The target is a bacterial L-2-amino-thiazoline-4-carboxylic acid hydrolase.

Target sequence: MKDPVYEKAKNEIKLAVYFAKEMIAVLGEEKALDIIGKAYQNYSNDHFSEPYLEIPMEERFPKFKESLKSDSENNKIFNIVEESDTHIKVKFNRCPTYEVYKDYGIPEVCKKYCDTDFEAFKKVHPNLKVVREHEIAYGDTYCDHCWVLEE

Starting binder: DEEKEELLERMLDVVENYVDESGDEDDEELADFFERIIDEAFTDDDFDFDDYDGFFDFFDDPAFKMMLDLFKAFLNQ

Predicted structure:
């Protein structure tokens, strides 16, 4: 049995993991990954923006930063390394979602999920941009997400 | 068409196995509805998954929501 953080991530995504494996087996990797990427983009666009739909635009980034700080204290898979009124940067020392996809033999699907971030956070706030120089799903030992509120 | 039929059968098996493992009545109701949707997709040339979007809003389970987005994307190919 893996640790509680892994098990939580697994329980949250295991149906999607199972479906993605069947899609690859039947359709082949290239076609399946194209469909999966589009589906995960739609999922992330809705999932990331839903908590902010009733929140005034000027309050969204402060609320987003509060949520990151709370998650950092509660789950301990990342730390806040920089913060200002217009940016917040974190360091993920592990990614439970990637660990699950890897354990099920489809780590390439996780890349499709991670790549949704670049458009999905624009649904939270149109001037909100996320950048990463290191990504665990792409072979790095950590992720360094930096969210920047641009003018 | 043979790929579509095979994948739909495999997806139904995935849901049925999940429900057997969970034992949650809400999961059973979702699985029954999912099975019905698949049956209509096989038998109705005018089937449109978007007609059922409102029903899925009642299920507040991230695992199901992500899975349903995959299923919807496949059906709308």
């Amino acid at each position: 049995m893996k640790d509680p953080v892994y098990e939580k991530a697994k329980n949250e995504i295991k149906l999607a993991v199972y479906f993605a494996k069947e899609m690859i087996a039947v359709l082949g990797e290239e076609k399946a990954l194209d469909i999966i990427g589009k589906a995960y983009q739609n999922y992330s666009n809705d999932h990331f923006s839903e908590p902010y739909l009733e929140i005034p635009m000027e309050e969204r980034f402060p609320k987003f930063k509060e949520s990151l700080k709370s998650d950092s204290e509660n789950n301990k898979i990342f730390n806040i390394v920089e913060e200002s009124d217009t940016h917040i940067k974190v360091k993920f020392n592990r990614c439970p979602t990637y660990e699950v996809y890897k354990d099920y033999g489809i780590p390439e699907v996780c890349k499709k999920y991670c790549d949704t971030d670049f458009e999905a956070f624009k649904k939270v706030h149109p001037n909100l941009k996320v950048v990463r120089e290191h990504e665990i799903a792409y072979g790095d030992t950590y992720c360094d997400h930096c969210w920047v509120l641009e003018e | 068409d043979e790929e579509k039929e095979e994948l739909l059968e495999r997806m139904l098996d995935v849901v049925e196995n999940y429900v057997d493992e969970s034992g949650d009545e809400d999961d059973e109701e979702l699985a029954d509805f999912f099975e019905r949707i698949i049956d209509e997709a096989f038998t109705d040339d005018d089937f449109d998954f978007d007609d059922y979007d409102g029903f899925f809003d009642f299920f507040d389970d991230p695992a199901f929501k992500m899975m349903l987005d995959l299923f919807k994307a496949f059906l709308n190919q």

All structures and binding effects here are inferred by computation, not observed.

Q: Is the binder variant R10K+M66Y expected to keep, gain or lose binding?

A: It is likely to lose a great deal. In the parent, the best design so far, R10 on helix 1 forms a salt bridge with target E22, and M66 on helix 4 nestles among target I13, A16, Y40, Y43 and Y113. The variant has no reliably placed complex. A rigid tyrosine may not fit where flexible methionine does, though the shorter lysine could also contribute.

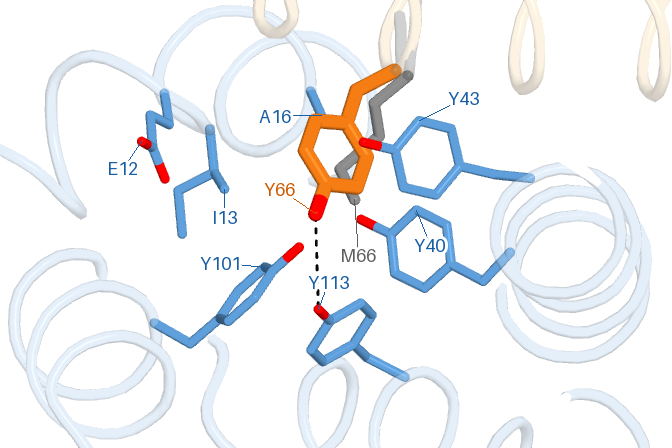
M66Y near target I13, Y40, Y43 and Y113, with the old side chain gray, the new one orange and target residues blue. These views use one predicted model apiece and draw its polar contacts as dashes; only those that persist from model to model count as bonds in the text.

Q: What is the expected effect of D53A+D69Q on binding?

A: It is expected to enhance binding, and the variant becomes the parent. Position 53 on helix 3 makes no lasting contact either way. On helix 4, D69 touches only target Y43, whereas Q69 also reaches A39 and N42. The longer, neutral side chain plausibly covers this surface better, but the two substitutions are not separated.

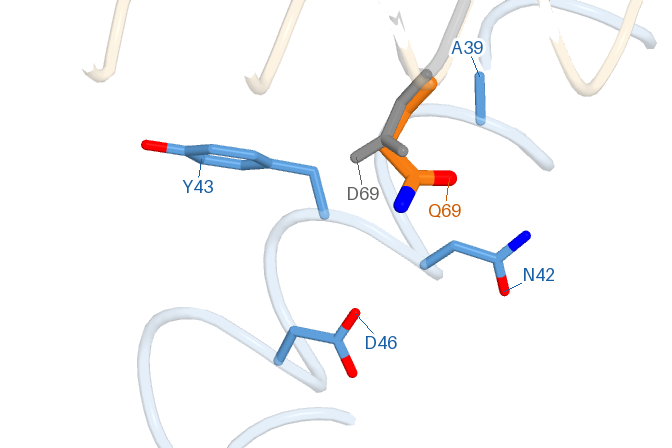
D69Q beside target A39, N42 and Y43.

Q: Judge Y18I+A73L: does predicted binding drop?

A: Yes, steeply. Binder Y18 on helix 1 lies against target K14 and L15, and A73 on helix 4 faces target A39. The variant's position on the target is uncertain. Losing the broad ring or crowding a close alanine-to-alanine fit could each be responsible.

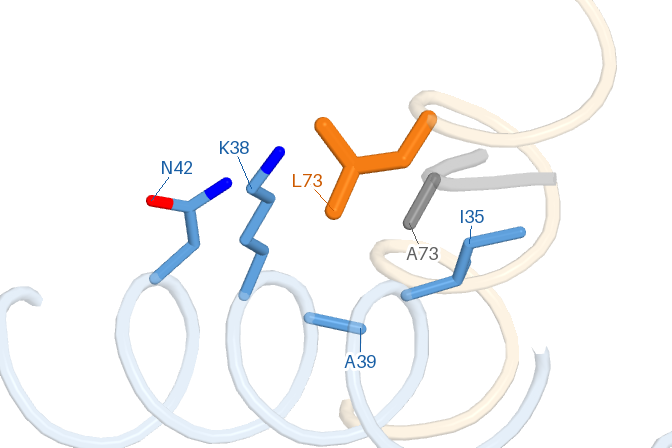
A73L beside target I35, K38, A39 and N42.

Q: Compare D61L with the parent: which is predicted to bind more tightly?

A: The parent. Neither aspartate nor leucine at this loop position holds a contact with the target, so the interface does not explain the loss. Aspartate may help shape the loop leading into helix 4.

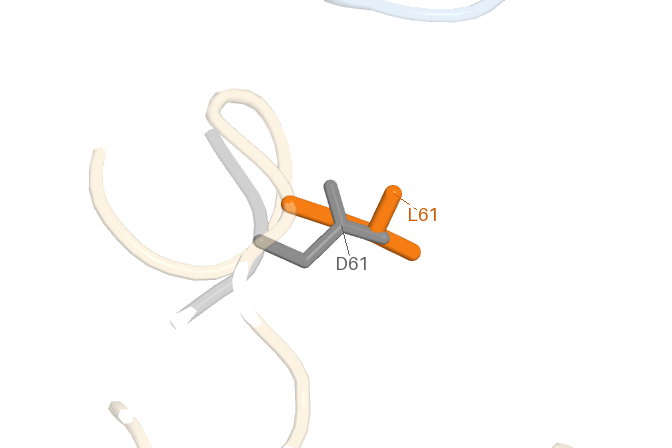
D61L, with no target residue near enough to draw.

Q: Should M11F keep, gain or lose predicted binding?

A: It is likely to gain, and is carried forward. Both side chains extend from helix 1 to target F19 and M23. With the partners unchanged, the inference is that a larger aromatic ring fills this hydrophobic patch more snugly.

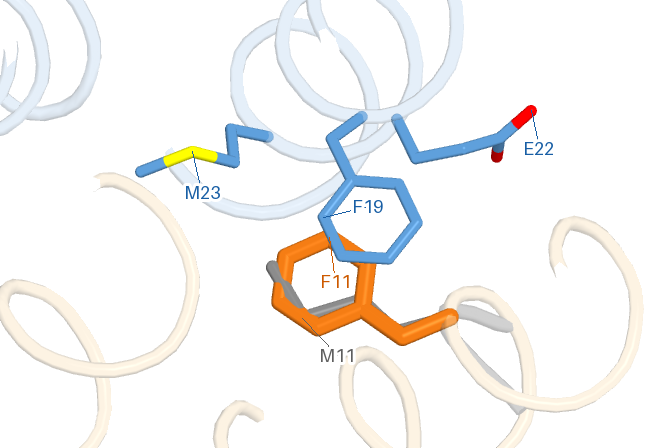
M11F beside target F19, E22 and M23.

Q: In short, what is R10Q+F71L expected to do to binding?

A: It is expected to diminish binding greatly. Neutral Q10 still touches target E22 but gives up arginine's salt bridge and its contact with target V26. On helix 4, F71 and L71 both only graze target F19. The lost charge pair is the visible suspect, although a smaller residue at 71 might also loosen the binder's core.

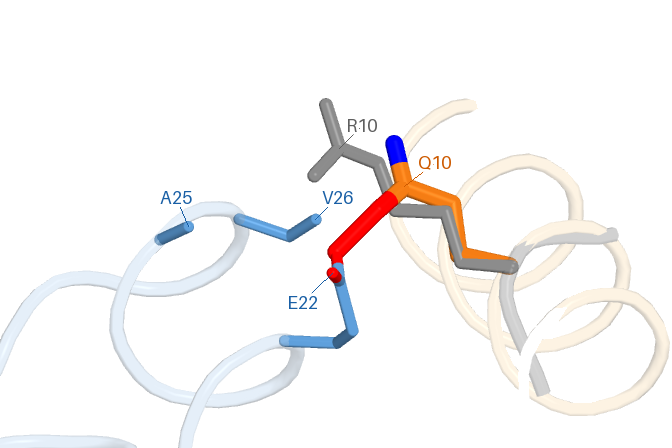
R10Q beside target E22, A25 and V26.

Q: Judge E21W+L70H: does modelled binding fall?

A: Yes, sharply, and no dependable bound structure emerges. Binder E21 on helix 1 forms a salt bridge with target K14, which tryptophan cannot do. L70 on helix 4 is enclosed by target A16, F19, M23, I36, A39 and Y40, a greasy pocket that probably suits polar histidine poorly. Either substitution could do the damage.

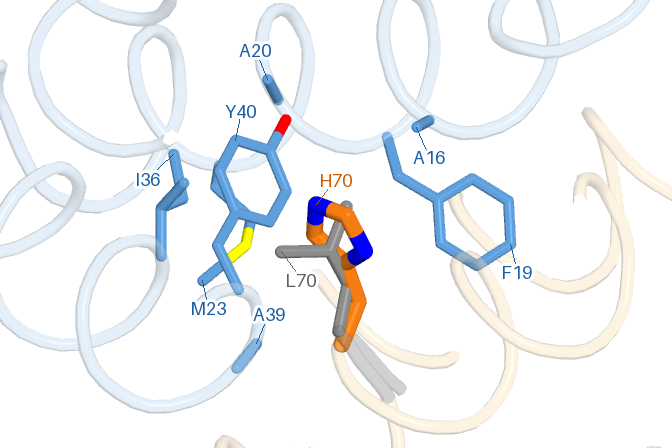
L70H among target A16, F19, M23, I36, A39 and Y40.

Q: Which is predicted to bind more tightly, P62I or the parent?

A: The parent, by a wide margin. Loop residue P62 just brushes target E12, while I62 meets target Y43. The binder shifts, and its F64, L70 and Q77 lose touch with target L15, A16 and I35, respectively. Proline's constrained backbone may be what seats helix 4.

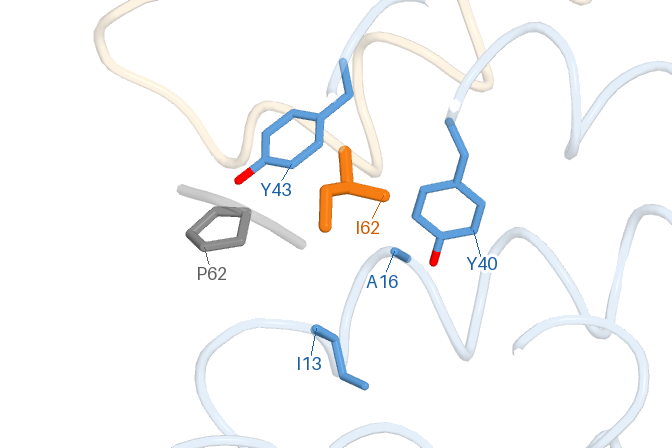
P62I, with the old binder laid onto the new pose, near target I13, A16, Y40 and Y43.

Q: Is P62M+F64L expected to keep, gain or lose binding?

A: It is likely to lose heavily. M62 reaches target I13, Y43 and Y113, but L64 on helix 4 retains only a glancing touch on target L15, where F64 rested, and binder L70 again leaves target A16. The smaller residue at 64 may contribute, but both replacements of P62 suggest that new contacts cannot make up for the proline.

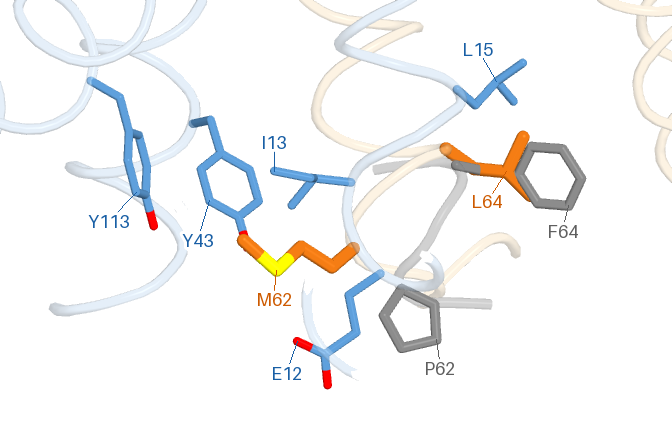
P62M+F64L near target E12, I13, L15, Y43 and Y113.

Q: What effect on binding is expected from I37Q+K65R?

A: It is expected to diminish binding. On helix 4, R65 keeps lysine's contact with target Y43 and adds a salt bridge to target E50, so the contacts do not account for the loss. Position 37 on helix 2 has no persistent target partner, but polar glutamine there might weaken the binder's own hydrophobic core.

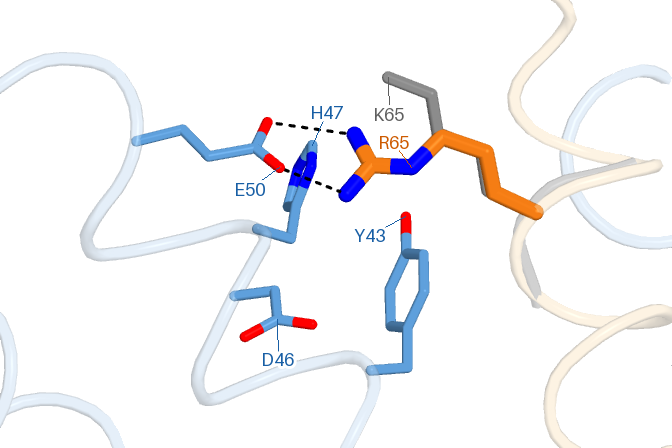
K65R beside target Y43, D46, H47 and E50.

Q: Judge F71M+F74E: does predicted binding drop?

A: Yes, drastically, leaving no trustworthy model of the complex. On helix 4, F71 skims target F19 and F74 leans on target L27. A charged glutamate facing leucine is a plausible cause, but this trial also removes the ring at 71.

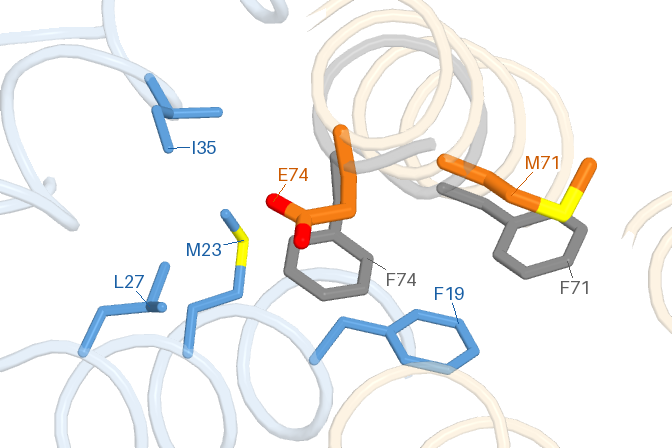
F71M+F74E near target F19, M23, L27 and I35.

Q: Compare F34Y with the parent: which binds more tightly in the prediction?

A: The parent does. F34 reaches from helix 2 to target F19, and Y34 does not sustain that contact. The added hydroxyl is probably unwelcome in these nonpolar surroundings.

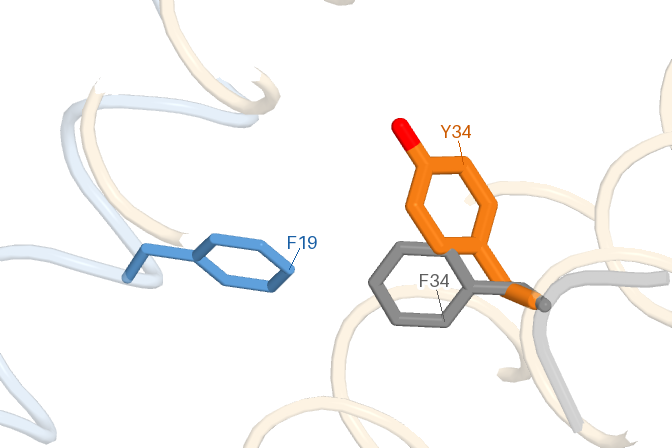
F34Y near target F19.

Q: Would E3D+V14I be expected to keep, gain or lose binding?

A: It is likely to gain, and becomes the parent. Both sites are on helix 1. D3 stays against target V26 and L27 but lacks the salt bridge E3 makes to target K31. Like valine, I14 touches target Y18 and F19, and its extra carbon may fill the space better. Elsewhere, binder A63 meets target L15, while binder F11 and V15 slip from target M23 and F19, so the contacts give no clear explanation.

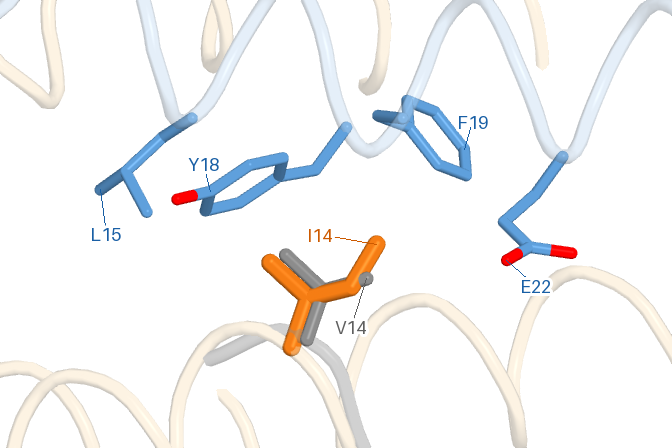
V14I beside target L15, Y18, F19 and E22.

Q: Briefly, what is the expected effect of F11Y+Y18F?

A: It is expected to diminish binding severely. On helix 1, Y11 touches target M23 as well as F19, and F18 keeps tyrosine's partners, target K14 and L15. However, binder L70 loses target F19 and M23. A hydroxyl at 11 may disturb this shared hydrophobic patch, though removing the one at 18 could matter too.

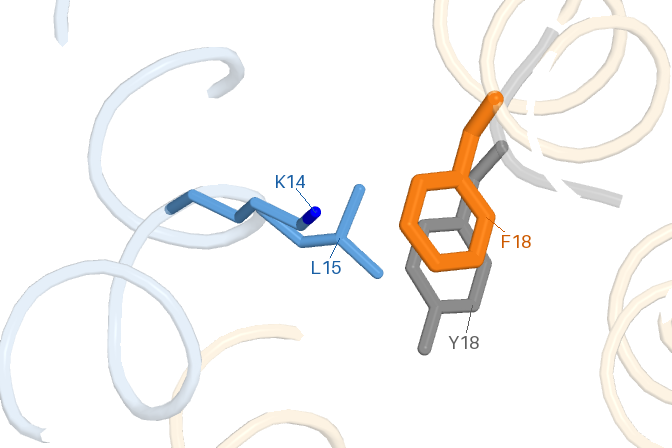
Y18F beside target K14 and L15.

Q: Judge D48N+A63S: does computed binding drop?

A: No, it climbs, and both substitutions are kept. Loop position 48 has no stable target contact before or after. In the loop preceding helix 4, A63 touches target L15, whereas S63 lies against target E12 and I13 and hydrogen-bonds to the E12 backbone. Binder F11, V15 and F34 regain the target's F19/M23 patch, while D3, E6 and M66 shed some contacts. Serine may help settle the loop, but its share of the gain is not isolated.

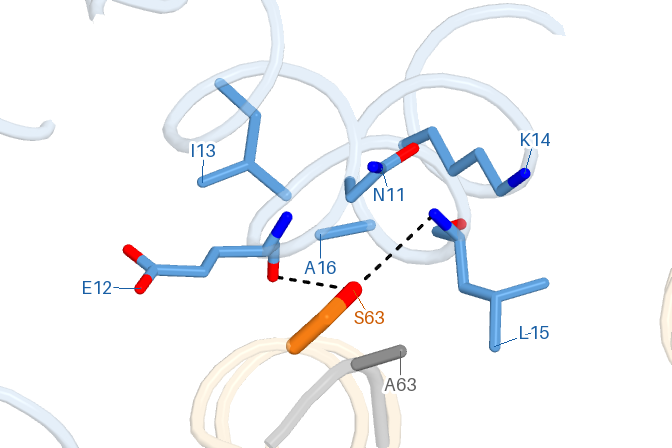
A63S beside target E12, I13 and L15.

Q: Compare D3E with the parent: which is predicted to bind more tightly?

A: Neither; they look equivalent, so D3 stays. Both acids touch target V26 from the start of helix 1. This indifference suggests that V14I supplied the earlier gain from E3D+V14I.

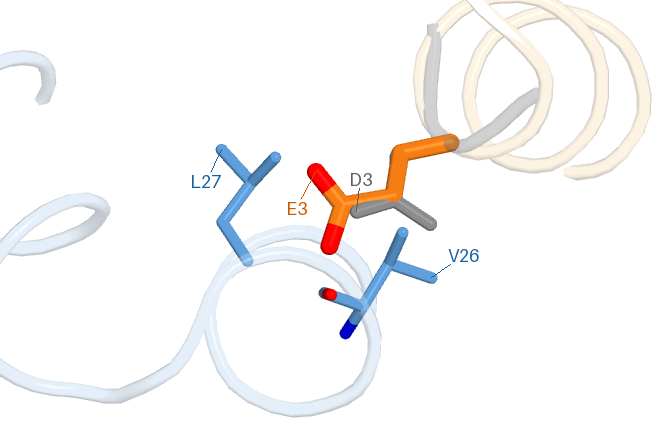
D3E beside target V26 and L27.

Q: Is K65R expected to keep, gain or lose binding?

A: It is likely to gain, and is carried forward. Arginine retains the contact with target Y43 and adds the salt bridge to target E50, presumably through its longer reach, although binder S63 moves off target E12. This points to I37Q as the liability in I37Q+K65R, with the caveat that the parent has since changed.

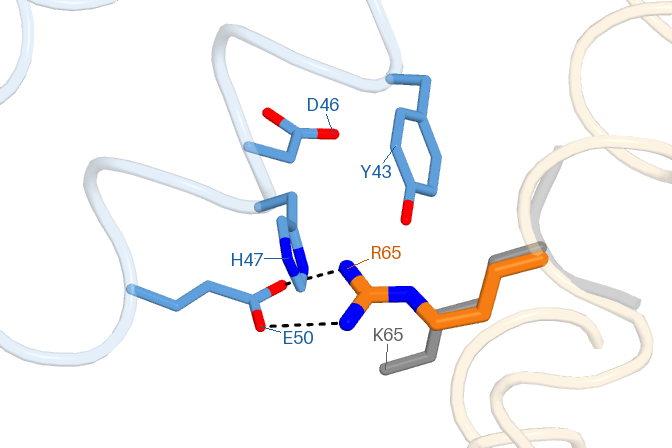
K65R beside target Y43, D46, H47 and E50.

Q: What is the expected effect of D57K on binding?

A: It is expected to have essentially none, and the parent stands. Neither residue at this helix 3 position engages the target steadily, which may be why reversing the charge is tolerated.

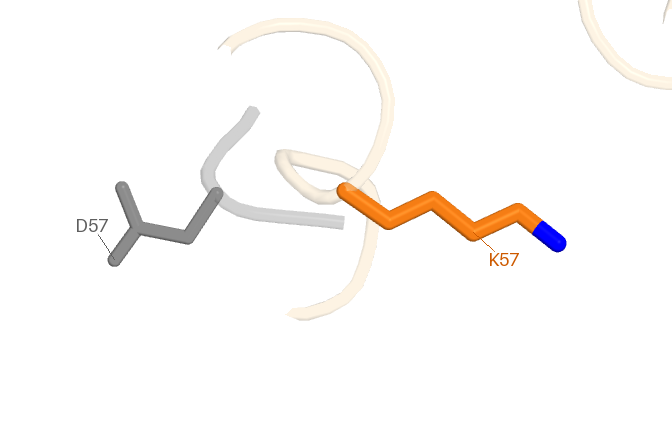
D57K, with no target residue near enough to draw.

Q: Judge M66I: does predicted binding drop?

A: Yes, it drops. I66 keeps target A16, Y40 and Y43 but misses I13 and Y113, and binder M67 loses target A16. Hydrogen bonds from binder S63 to the target backbone appear but do not rescue it. Short, branched isoleucine seems unable to reach as far into the pocket as methionine.

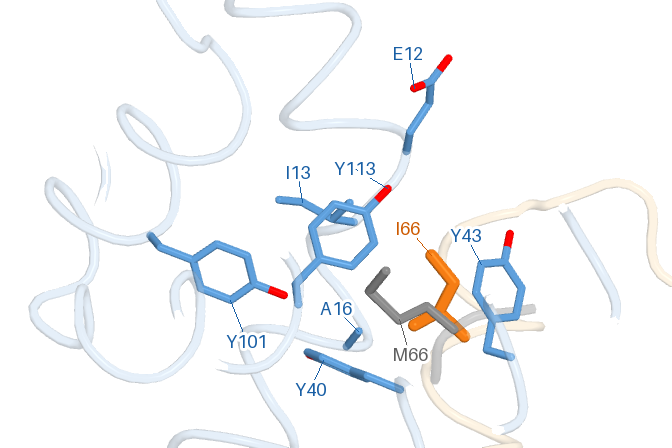
M66I among target I13, A16, Y40, Y43 and Y113.

The best design overall carries E3D+M11F+V14I+D48N+D53A+A63S+K65R+D69Q. It is predicted to bind far better than the start, with a confidently modelled interface.

Final binder: DEDKEELLERFLDIVENYVDESGDEDDEELADFFERIIDEAFTDDDFNFDDYAGFFDFFDDPSFRMMLQLFKAFLNQ

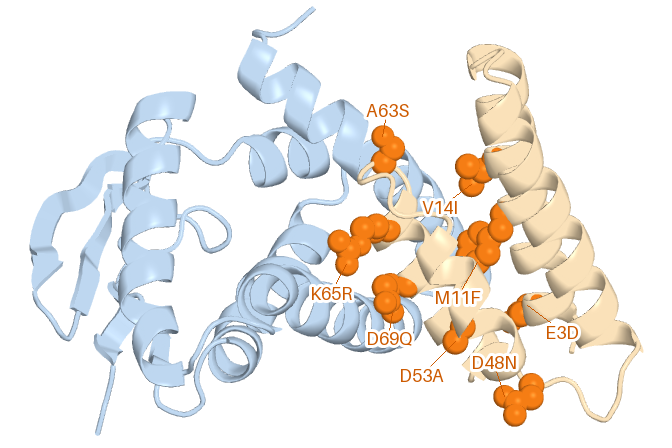
The final complex, with the target pale blue, the binder pale orange and side chains that differ from the start shown as orange spheres.

The predictions favor a hydrophobic face built mainly from binder helices 1 and 4. Around target F19 and M23, they favor phenylalanine at 11 and 34, probably isoleucine at 14, and leucine at 70. Long, flexible methionine at 66 suits the pocket formed by target I13, A16, Y40, Y43 and Y113. At the rim, they favor arginine at 65 for target E50 and, on evidence from paired substitutions, arginine at 10 for target E22 and glutamine at 69 beside target A39 and Y43. Paired trials also argue for keeping aromatic rings at 18, 64, 71 and 74 and a small residue at 73.

The predictions disfavor polar groups in the hydrophobic face, even a single hydroxyl, and branched or bulky replacements at 66. They also discourage replacing P62, D61 or probably I37, which seem to support the binder's shape while making little or no contact with the target.